# Mutations in a nanobody directed at the ribosomal silencing factor RsfS

A helical tyrosine, offering both an aromatic ring and a hydroxyl, marks this site on the ribosomal silencing factor RsfS from unclassified Elusimicrobiota. Further helical residues, a stretch of strand surface and several loops make up the rest. All structures and effects on binding described here come from computation, not experiment.

Target sequence: MENTTKKIAPITLAKEAARLFWGKKGKKIVVLNVHKLTTIADYIVIGTVESSVQMATVYDFIAAHFKQKGCFQIERQQTKVEQSPNWRIMDYGSVIVNIMTQPTREFYSLEKIWHKARKLTFR

Starting nanobody (VHH): QVQLQESGGGLVQAGGSLRLSCVASGRSISSDYMVWFRQAPGKERKFVAAILERLTESAESVKGRFTISRDNAKNTVHLQMNSLKPEDTAVYYCHSFLINGQGPYWGKGTQVTVSS

Predicted structure:
């Protein structure tokens, strides 16, 4: 077996995550370049799912894809991402993926805080 | 785990000002998505303002009148409310979410009452 896993550039990781999200019928998917706006990440991906089942499917699909490429989510000692039926986060360091239901997305107005971020095409 | 405690509410005349504070304990909230929501009697909770690091955003109904800020040294978020109107009467809730991690956490709320 030839394993040629390489470190993935952040922009590529963000766009691949968005395409995978799209592939699982996610809605309203955006890729935001935030490297000039925050210290938390370089790219934020936000997409909408319509059920907890779809949320798990999107999450698992993205995670499995990047695991195959040797890319893993960051886990902090004594800090864990809590699973939620309405909002899940995948932290790849330079890229953070947000999987949200539409009501949660509207309630938090998360996209509005990023209104100055450049939106990237991913398809 | 994070505990949030709001303060600064009260009764104020229309046109007046109040400053709300939300003090966090349990861990630093310097990187959290911190949000103020409000709930008027008989209504749903609604977004008021949010802060993430230096970035801020406000609901259109309060833009120009309310300013959200944070004091990381005191692990505190503030909401400066100016030019208050009776329609601003509500319980104001502080909310914390770590955009790359833990949450969500809610405070118990603080009552703001604006008399005409």
């Amino acid at each position: 077996m030839e394993n040629t896993t390489k470190k993935i550039a952040p922009i590529t990781l963000a766009k691949e995550a968005a395409r995978l999200f799209w592939g699982k019928k996610g809605k309203k998917i955006v890729v935001l370049n935030v490297h000039k706006l925050t210290t938390i990440a370089d790219y934020i991906v936000i997409g909408t799912v319509e059920s907890s089942v779809q949320m798990a499917t999107v999450y698992d699909f993205i995670a499995a894809h990047f695991k195959q490429k040797g890319c893993f989510q960051i886990e902090r000692q004594q800090t864990k991402v809590e699973q939620s039926p309405n909002w899940r986060i995948m932290d790849y360091g330079s890229v953070i993926v947000n999987i949200m239901t539409q009501p949660t997305r509207e309630f938090y107005s998360l996209e509005k805080i990023w209104h100055k971020a450049r939106k990237l095409t991913f398809r | 785990q994070v505990q949030l405690q709001e303060s600064g509410g009260g009764l104020v005349q229309a046109g007046g000002s109040l400053r709300l504070s939300c003090v966090a304990s349990g861990r630093s909230i310097s990187s959290d998505y911190m949000v103020w929501f409000r709930q008027a009697p008989g209504k749903e909770r609604k977004f008021v303002a949010a802060i993430l690091e230096r970035l801020t955003e406000s609901a259109e109904s309060v833009k120009g009148r309310f300013t959200i800020s944070r004091d990381n040294a005191k692990n505190t978020v503030h909401l400066q409310m100016n030019s208050l109107k009776p329609e601003d009467t509500a319980v104001y809730y502080c909310h914390s979410f770590l955009i790359n991690g833990q949450g969500p956490y809610w405070g118990k709320g603080t009552q703001v009452t604006v008399s005409s």

Both chains are numbered sequentially, without an antibody numbering scheme. The target tyrosine is Y108, and in the starting complex the binder surrounds it with Y33 of CDR1, H95 of CDR3 and the framework residues F37 and F47. CDR2 lies along target residues L37 to I40 and K112 to W114, while CDR3 reaches the strands around target W87. Every mutation is made in the binder, and each variant is compared with the parent sequence, meaning the best design up to that point.

## 1. A50P and F97P

A50P with F97P versus the parent sequence: weaker predicted binding. In CDR2, P50 rests against target I113, which alanine only grazes. In CDR3, P97 keeps target W87 and exchanges I89 for Y108. Nearby, binder L98 picks up I89, but Y33 loses its packing with target Y108 and I99 leaves target I40. Proline restricts the backbone and cannot donate a backbone hydrogen bond, so either substitution could be responsible.

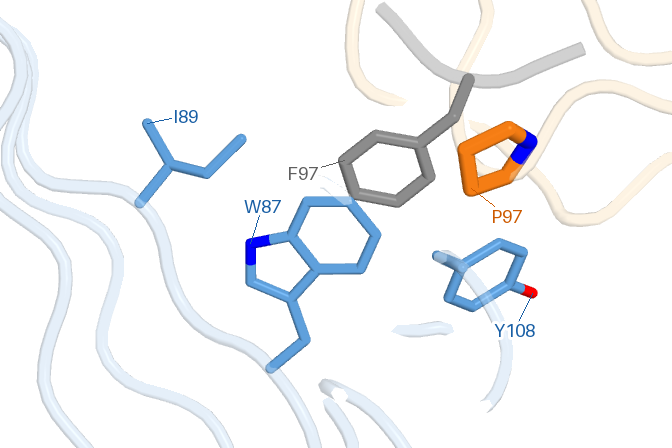
F97P beside target W87, I89 and Y108, with the old side chain in gray, the new one in orange and target residues in blue. Throughout, dashed lines are the polar contacts of just the one model drawn; the text follows the consensus of the predictions, so the two can differ.

## 2. Y33L

The predicted grip of the Y33L variant on the target loosens. Binder Y33 hydrogen bonds to the backbone of target Y108 and lies against Y108, L110 and I113. Leucine, shorter and without a hydroxyl, only brushes L110 and I113. The lost bond and lost reach probably both count.

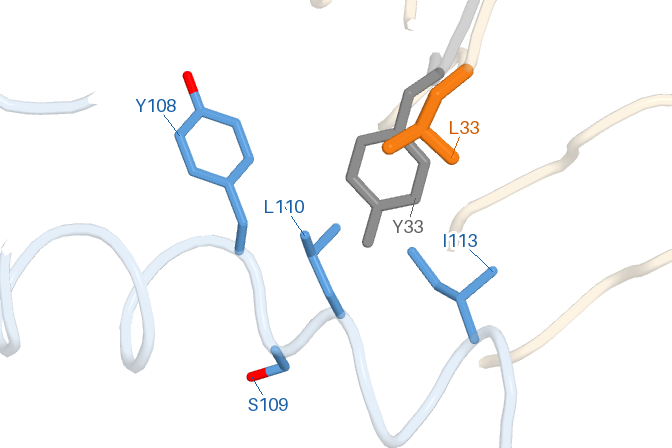
Y33L with target Y108, S109, L110 and I113.

## 3. I51D and L55K

Predicted affinity after I51D and L55K stands far below that of the parent. The variant cannot be placed reliably on the target, so its contacts are unknown. In the parent, CDR2 residue L55 sits among target L37, I113 and W114, and I51 is only marginally involved. Charge is likely to be costly at either hydrophobic position, though the two effects cannot be separated.

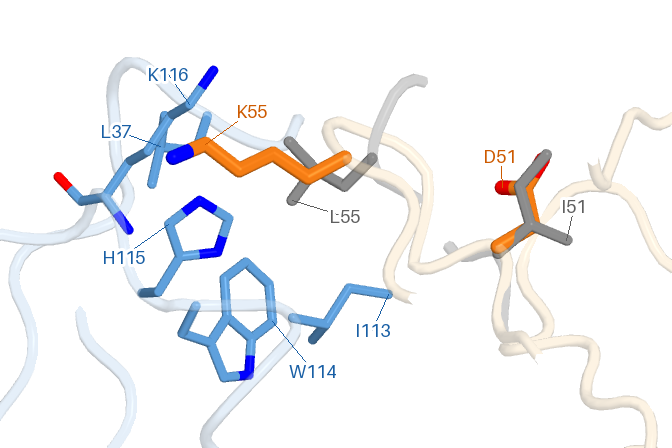
L55K and I51D laid onto the parent's pose, near target L37, I113 and W114.

## 4. Y33W

With Y33W in place, the target is predicted to be engaged less well than by the parent. Tryptophan retains target L110 and I113 but gives up both the packing and the backbone hydrogen bond with Y108. Since leucine also loses that bond, the position appears to need tyrosine's hydroxyl as well as its ring.

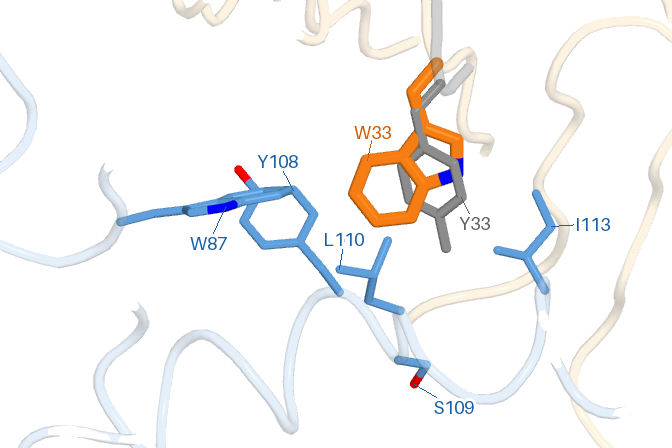
Y33W with target Y108, S109, L110 and I113.

## 5. A50M and L55I

A50M with L55I versus the parent: much weaker predicted binding. No dependable binding mode emerges. Methionine adds bulk where alanine skims target I113, and isoleucine reshapes the side chain facing target L37, I113 and W114. Crowding in CDR2 is plausible, but this variant alone cannot assign the cause.

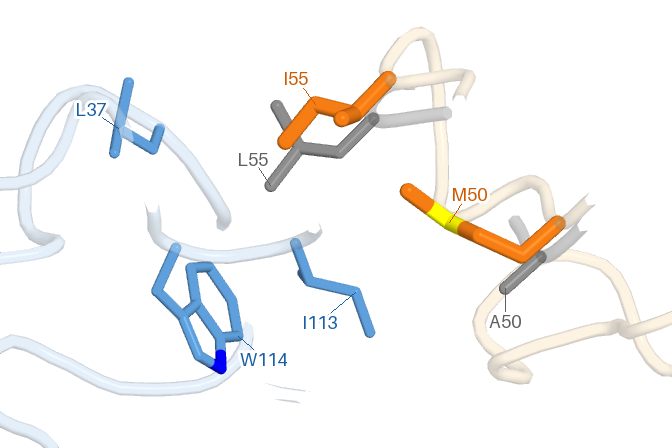
L55I and A50M near target L37, I113 and W114.

## 6. R54K and L98I

The modelled grip of the R54K/L98I variant neither tightens nor loosens appreciably, and the parent is kept. Binder R54 in CDR2 grazes target K36 and L37, and L98 in CDR3 grazes I89. Neither replacement holds a consistent contact, and binder I99 slips off target I40. These peripheral positions seem to tolerate conservative changes.

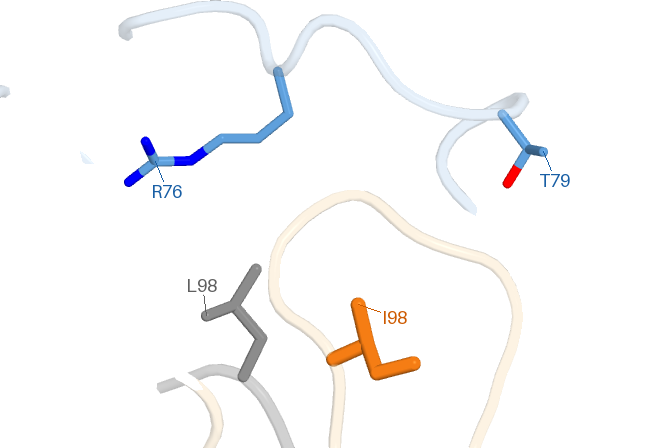
L98I with target R76 and T79.

## 7. L55I

Computed affinity after L55I alone stands below that of the parent. Isoleucine meets the same target residues as leucine, L37, I113 and W114, so the contacts do not explain the loss. Branching closer to the backbone may fit this patch less well. The larger decline in variant 5 suggests that A50M adds a cost of its own there.

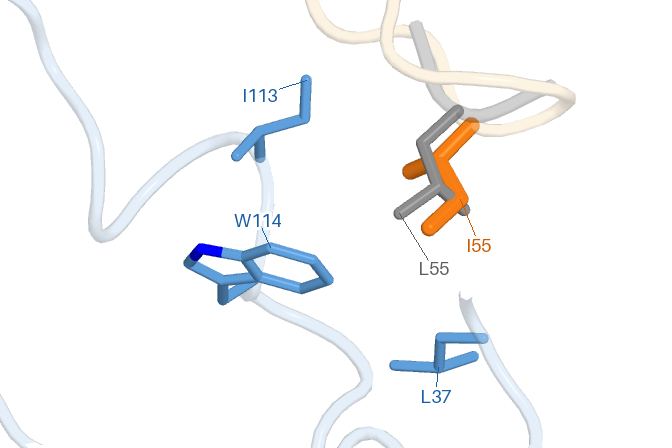
L55I against target L37, I113 and W114.

## 8. G103E

With G103E in place, the target is predicted to be engaged better than by the parent, and the mutation is carried forward. This CDR3 position exchanges a glancing contact with target E82 for one with V81, while binder Y33 loses its packing against target Y108. The contacts give no clear reason for the gain. Replacing a flexible glycine may steady the loop.

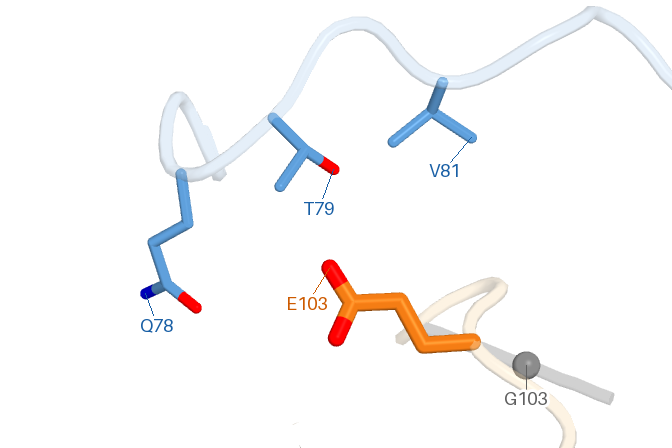
G103E near target Q78, T79 and V81.

## 9. F97V

F97V versus the parent: stronger predicted binding, so valine is retained. In this parent, binder F97 rests only on target W87, whereas V97 touches both W87 and Y108. Binder Y33 also regains its packing with Y108, although E57 loses a hydrogen bond to target H115. A compact, branched side chain appears to fit between the two aromatic rings better than another ring does.

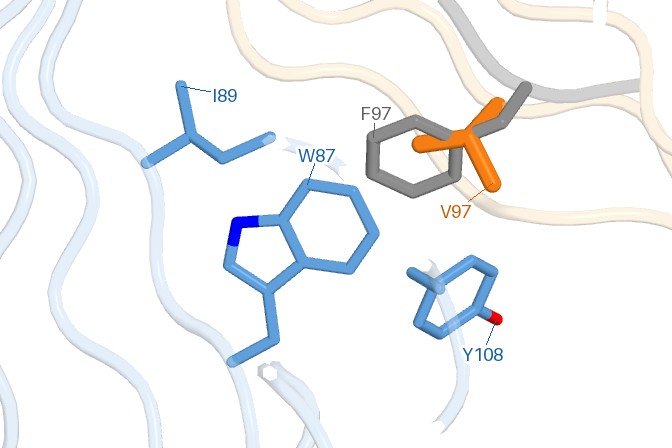
F97V with target W87, I89 and Y108.

## 10. H95Y and V97M

The predicted grip of the H95Y/V97M variant on the target loosens. Y95 still lies against target Y108 but lacks the histidine's hydrogen bond to it, and M97 keeps only W87. Binder Y33 and F47 also lose their packing with Y108. New hydrogen bonds, from binder E57 to target H115 and binder N100 to target D91, do not compensate. The looser enclosure of Y108 is the likely cause, and either mutation may contribute.

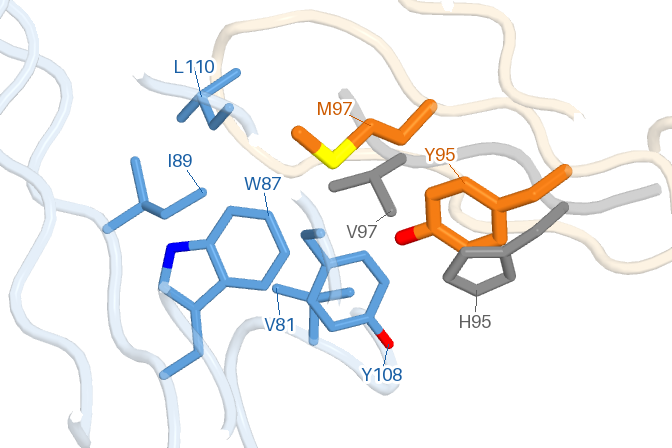
V97M and H95Y with target W87, I89, Y108 and L110.

## 11. V97G

Modelled affinity after V97G stands below that of the parent. Without a side chain, position 97 hardly reaches target W87 or Y108. Taken with F97V, this suggests an optimum in size, with enough nonpolar bulk to bridge the rings but less than phenylalanine brings.

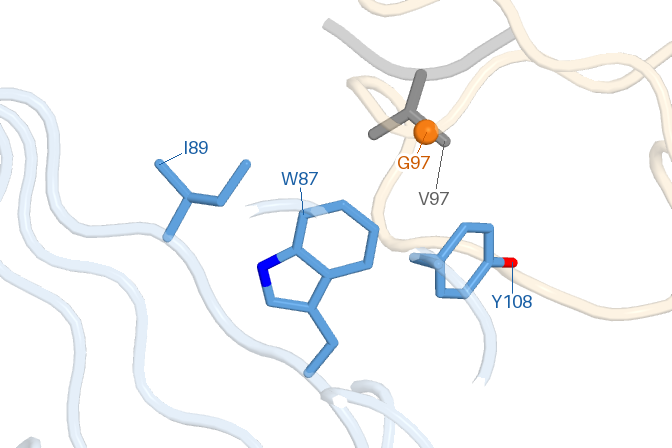
V97G with target W87, I89 and Y108.

## 12. Q102G and P104K

With Q102G and P104K in place, the target is predicted to be engaged better than by the parent, and both CDR3 mutations are adopted. G102 gives up glutamine's contact with target Q78 and only skims V81 and I89. K104 lies against target W87, where proline has no lasting contact, and binder Y33 again loses its packing with target Y108. Lysine's long side chain suits an aromatic face, but a freer backbone could matter too, and neither mutation is tested alone.

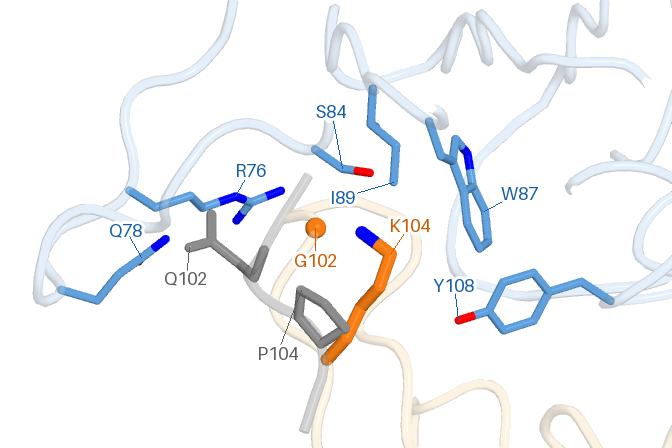
Q102G and P104K near target Q78, W87 and I89.

## 13. N100Q

N100Q versus the parent: about equivalent predicted binding, so asparagine stays. Binder N100 in CDR3 contacts target I40, R76 and I96. The longer glutamine keeps only I40, while binder Y33 recovers its packing with target Y108. The changes may offset each other, or this side chain may simply contribute little.

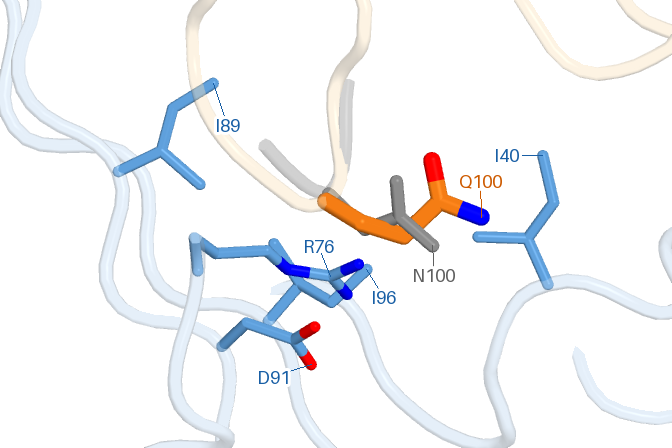
N100Q with target I40, R76 and I96.

## 14. E57S and N100G

The computed grip of the E57S/N100G variant is essentially unchanged, and neither mutation is adopted. In CDR2, serine meets target K112 and I113 just as glutamate does. G100 replaces asparagine's packing with a backbone hydrogen bond to target R76, and binder I99 gains target W87 and I96. The neighboring isoleucine may make up for the missing side chain.

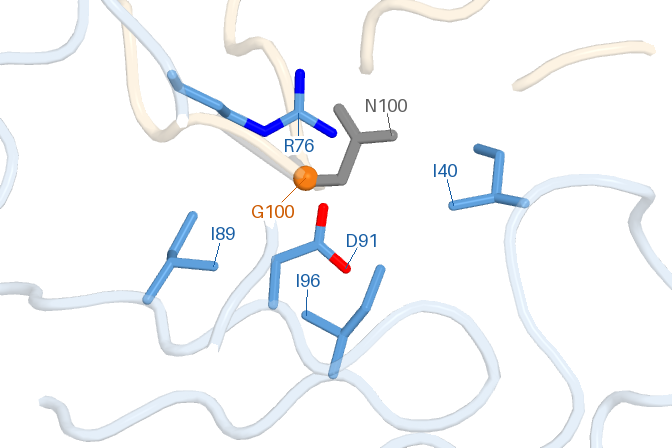
N100G with target I40, R76 and I96.

## 15. L55V

Predicted affinity after L55V stands below that of the parent. Valine reaches target I113 but falls short of L37 and W114, and a new contact between binder S31 and target I40 does not offset this. Since isoleucine also falls behind, leucine's shape seems to matter along with its length.

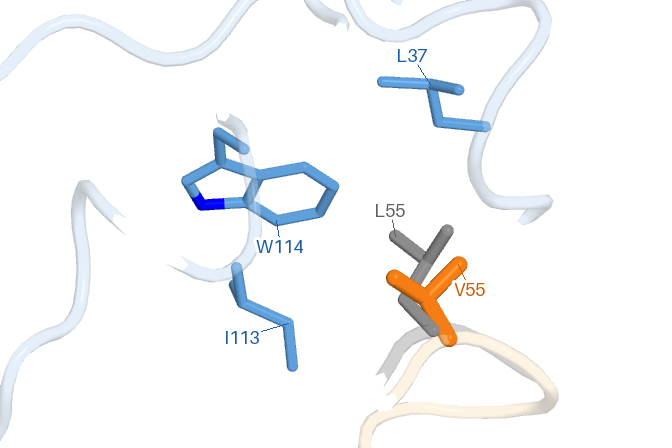
L55V with target L37, I113 and W114.

## 16. E53I

With E53I in place, the target is predicted to be engaged far less well than by the parent. Binder E53 in CDR2 hydrogen bonds to target T38 and T39, including the T39 backbone. Isoleucine cannot accept these bonds and settles against target I40 instead. The nanobody shifts on the target, and binder Y33 loses a hydrogen bond to the backbone of target S109. The carboxylate therefore appears to anchor the whole binding mode.

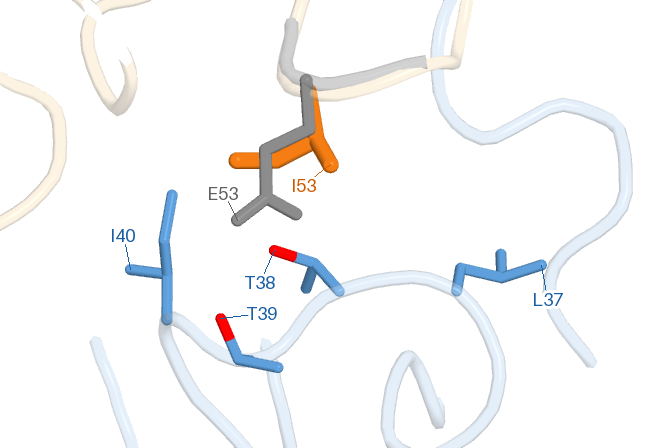
E53I at the target loop of L37, T38, T39 and I40.

## 17. E57S and I99L

E57S with I99L versus the parent: stronger predicted binding, and both are carried forward. S57 preserves the contacts with target K112 and I113. In CDR3, L99 spans target I40, W87 and L110, where isoleucine touches only I40. Binder L52 gains target I113, N100 leaves target I40, and binder K63 comes close to the similarly charged target K112. Fuller hydrophobic coverage by L99 is a plausible explanation, especially as E57S brings no net gain in variant 14, but I99L is not tested alone.

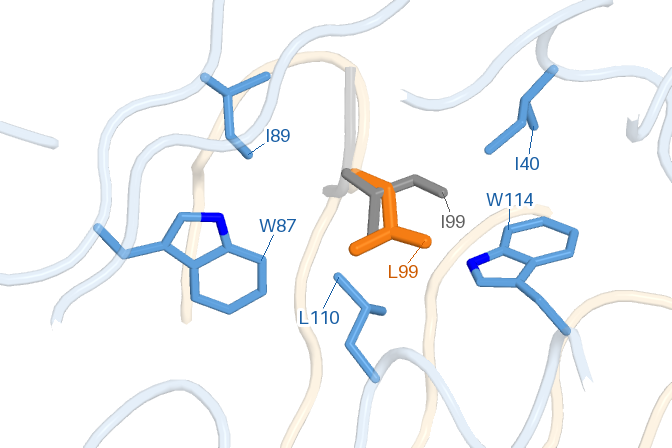
I99L among target I40, W87 and L110.

## 18. S58Y and N100Q

The predicted grip of the S58Y/N100Q variant neither tightens nor loosens noticeably, so the parent stands. Despite its size, Y58 in CDR2 only grazes target K112, as serine does. Q100 trades asparagine's packing and backbone hydrogen bond with target R76 for contacts with I40 and D91. Binder K63 is no longer close to target K112, without net benefit. Position 100 again appears permissive.

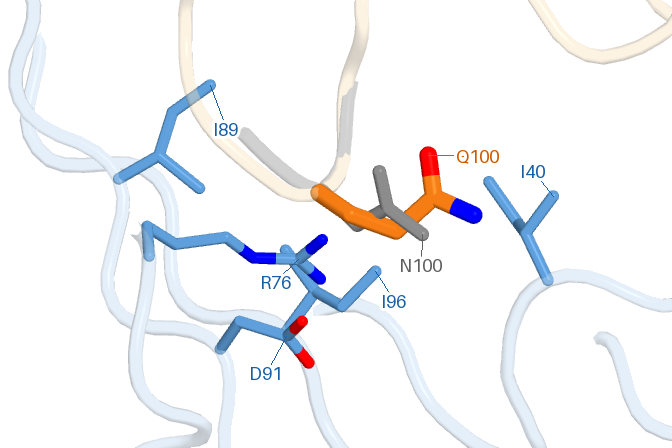
N100Q with target I40, R76 and D91.

## 19. K104M

Computed affinity after K104M stands about level with that of the parent, and lysine is kept. Methionine rests on target W87 as lysine does, and the close approach of binder K63 to target K112 disappears. A long, flexible side chain seems sufficient here, with or without positive charge.

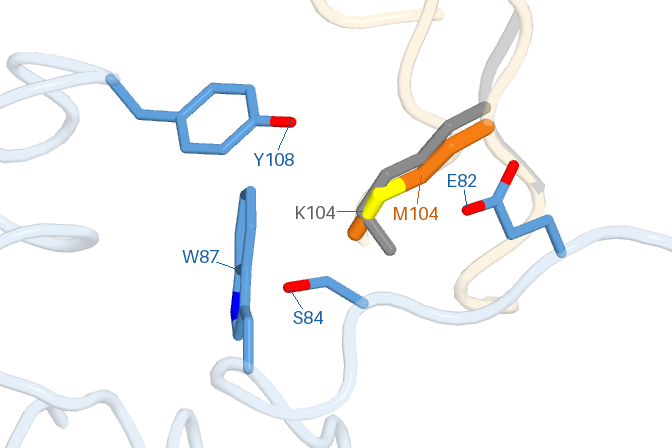
K104M near target E82, S84, W87 and Y108.

## The resulting design and what the target favors

The best design overall is variant 17, which carries E57S, F97V, I99L, Q102G, G103E and P104K. It is predicted to bind far more strongly than the starting nanobody, and its interface is modelled with confidence.

Final sequence: QVQLQESGGGLVQAGGSLRLSCVASGRSISSDYMVWFRQAPGKERKFVAAILERLTSSAESVKGRFTISRDNAKNTVHLQMNSLKPEDTAVYYCHSVLLNGGEKYWGKGTQVTVSS

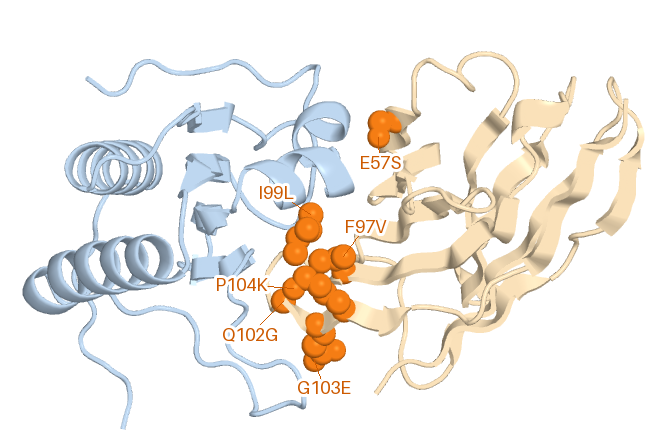
The final complex, with the target in pale blue, the binder in pale orange and side chains that differ from the start as orange spheres.

The predictions favor a binder that encloses target Y108 and satisfies its polar groups. Binder Y33 hydrogen bonds to the backbone of Y108 and S109, H95 also bonds to Y108, and F37 and F47 lie against it. Binder F37, R45 and W106 cover the adjacent target F107, although these framework positions are not varied. In CDR2, the predictions favor glutamate at 53 for target T38 and T39, and leucine at 55 for the hydrophobic patch of L37, I113 and W114.

Around target W87, the favored CDR3 has a compact valine at 97, a leucine at 99 that also reaches I40 and L110, and a long side chain at 104. Glutamate is preferred to glycine at 103, where it rests against target V81 in the final model. Binder positions 54, 57, 58, 98 and 100 appear tolerant of the changes tried.

The predictions argue against replacing binder Y33 with leucine or tryptophan, removing the carboxylate at 53, placing isoleucine or valine at 55, or leaving 97 without a side chain. Proline at 50 or 97, methionine at 50 or 97, charge at 51 or 55 and tyrosine at 95 also warrant caution, though each appears only alongside a second mutation.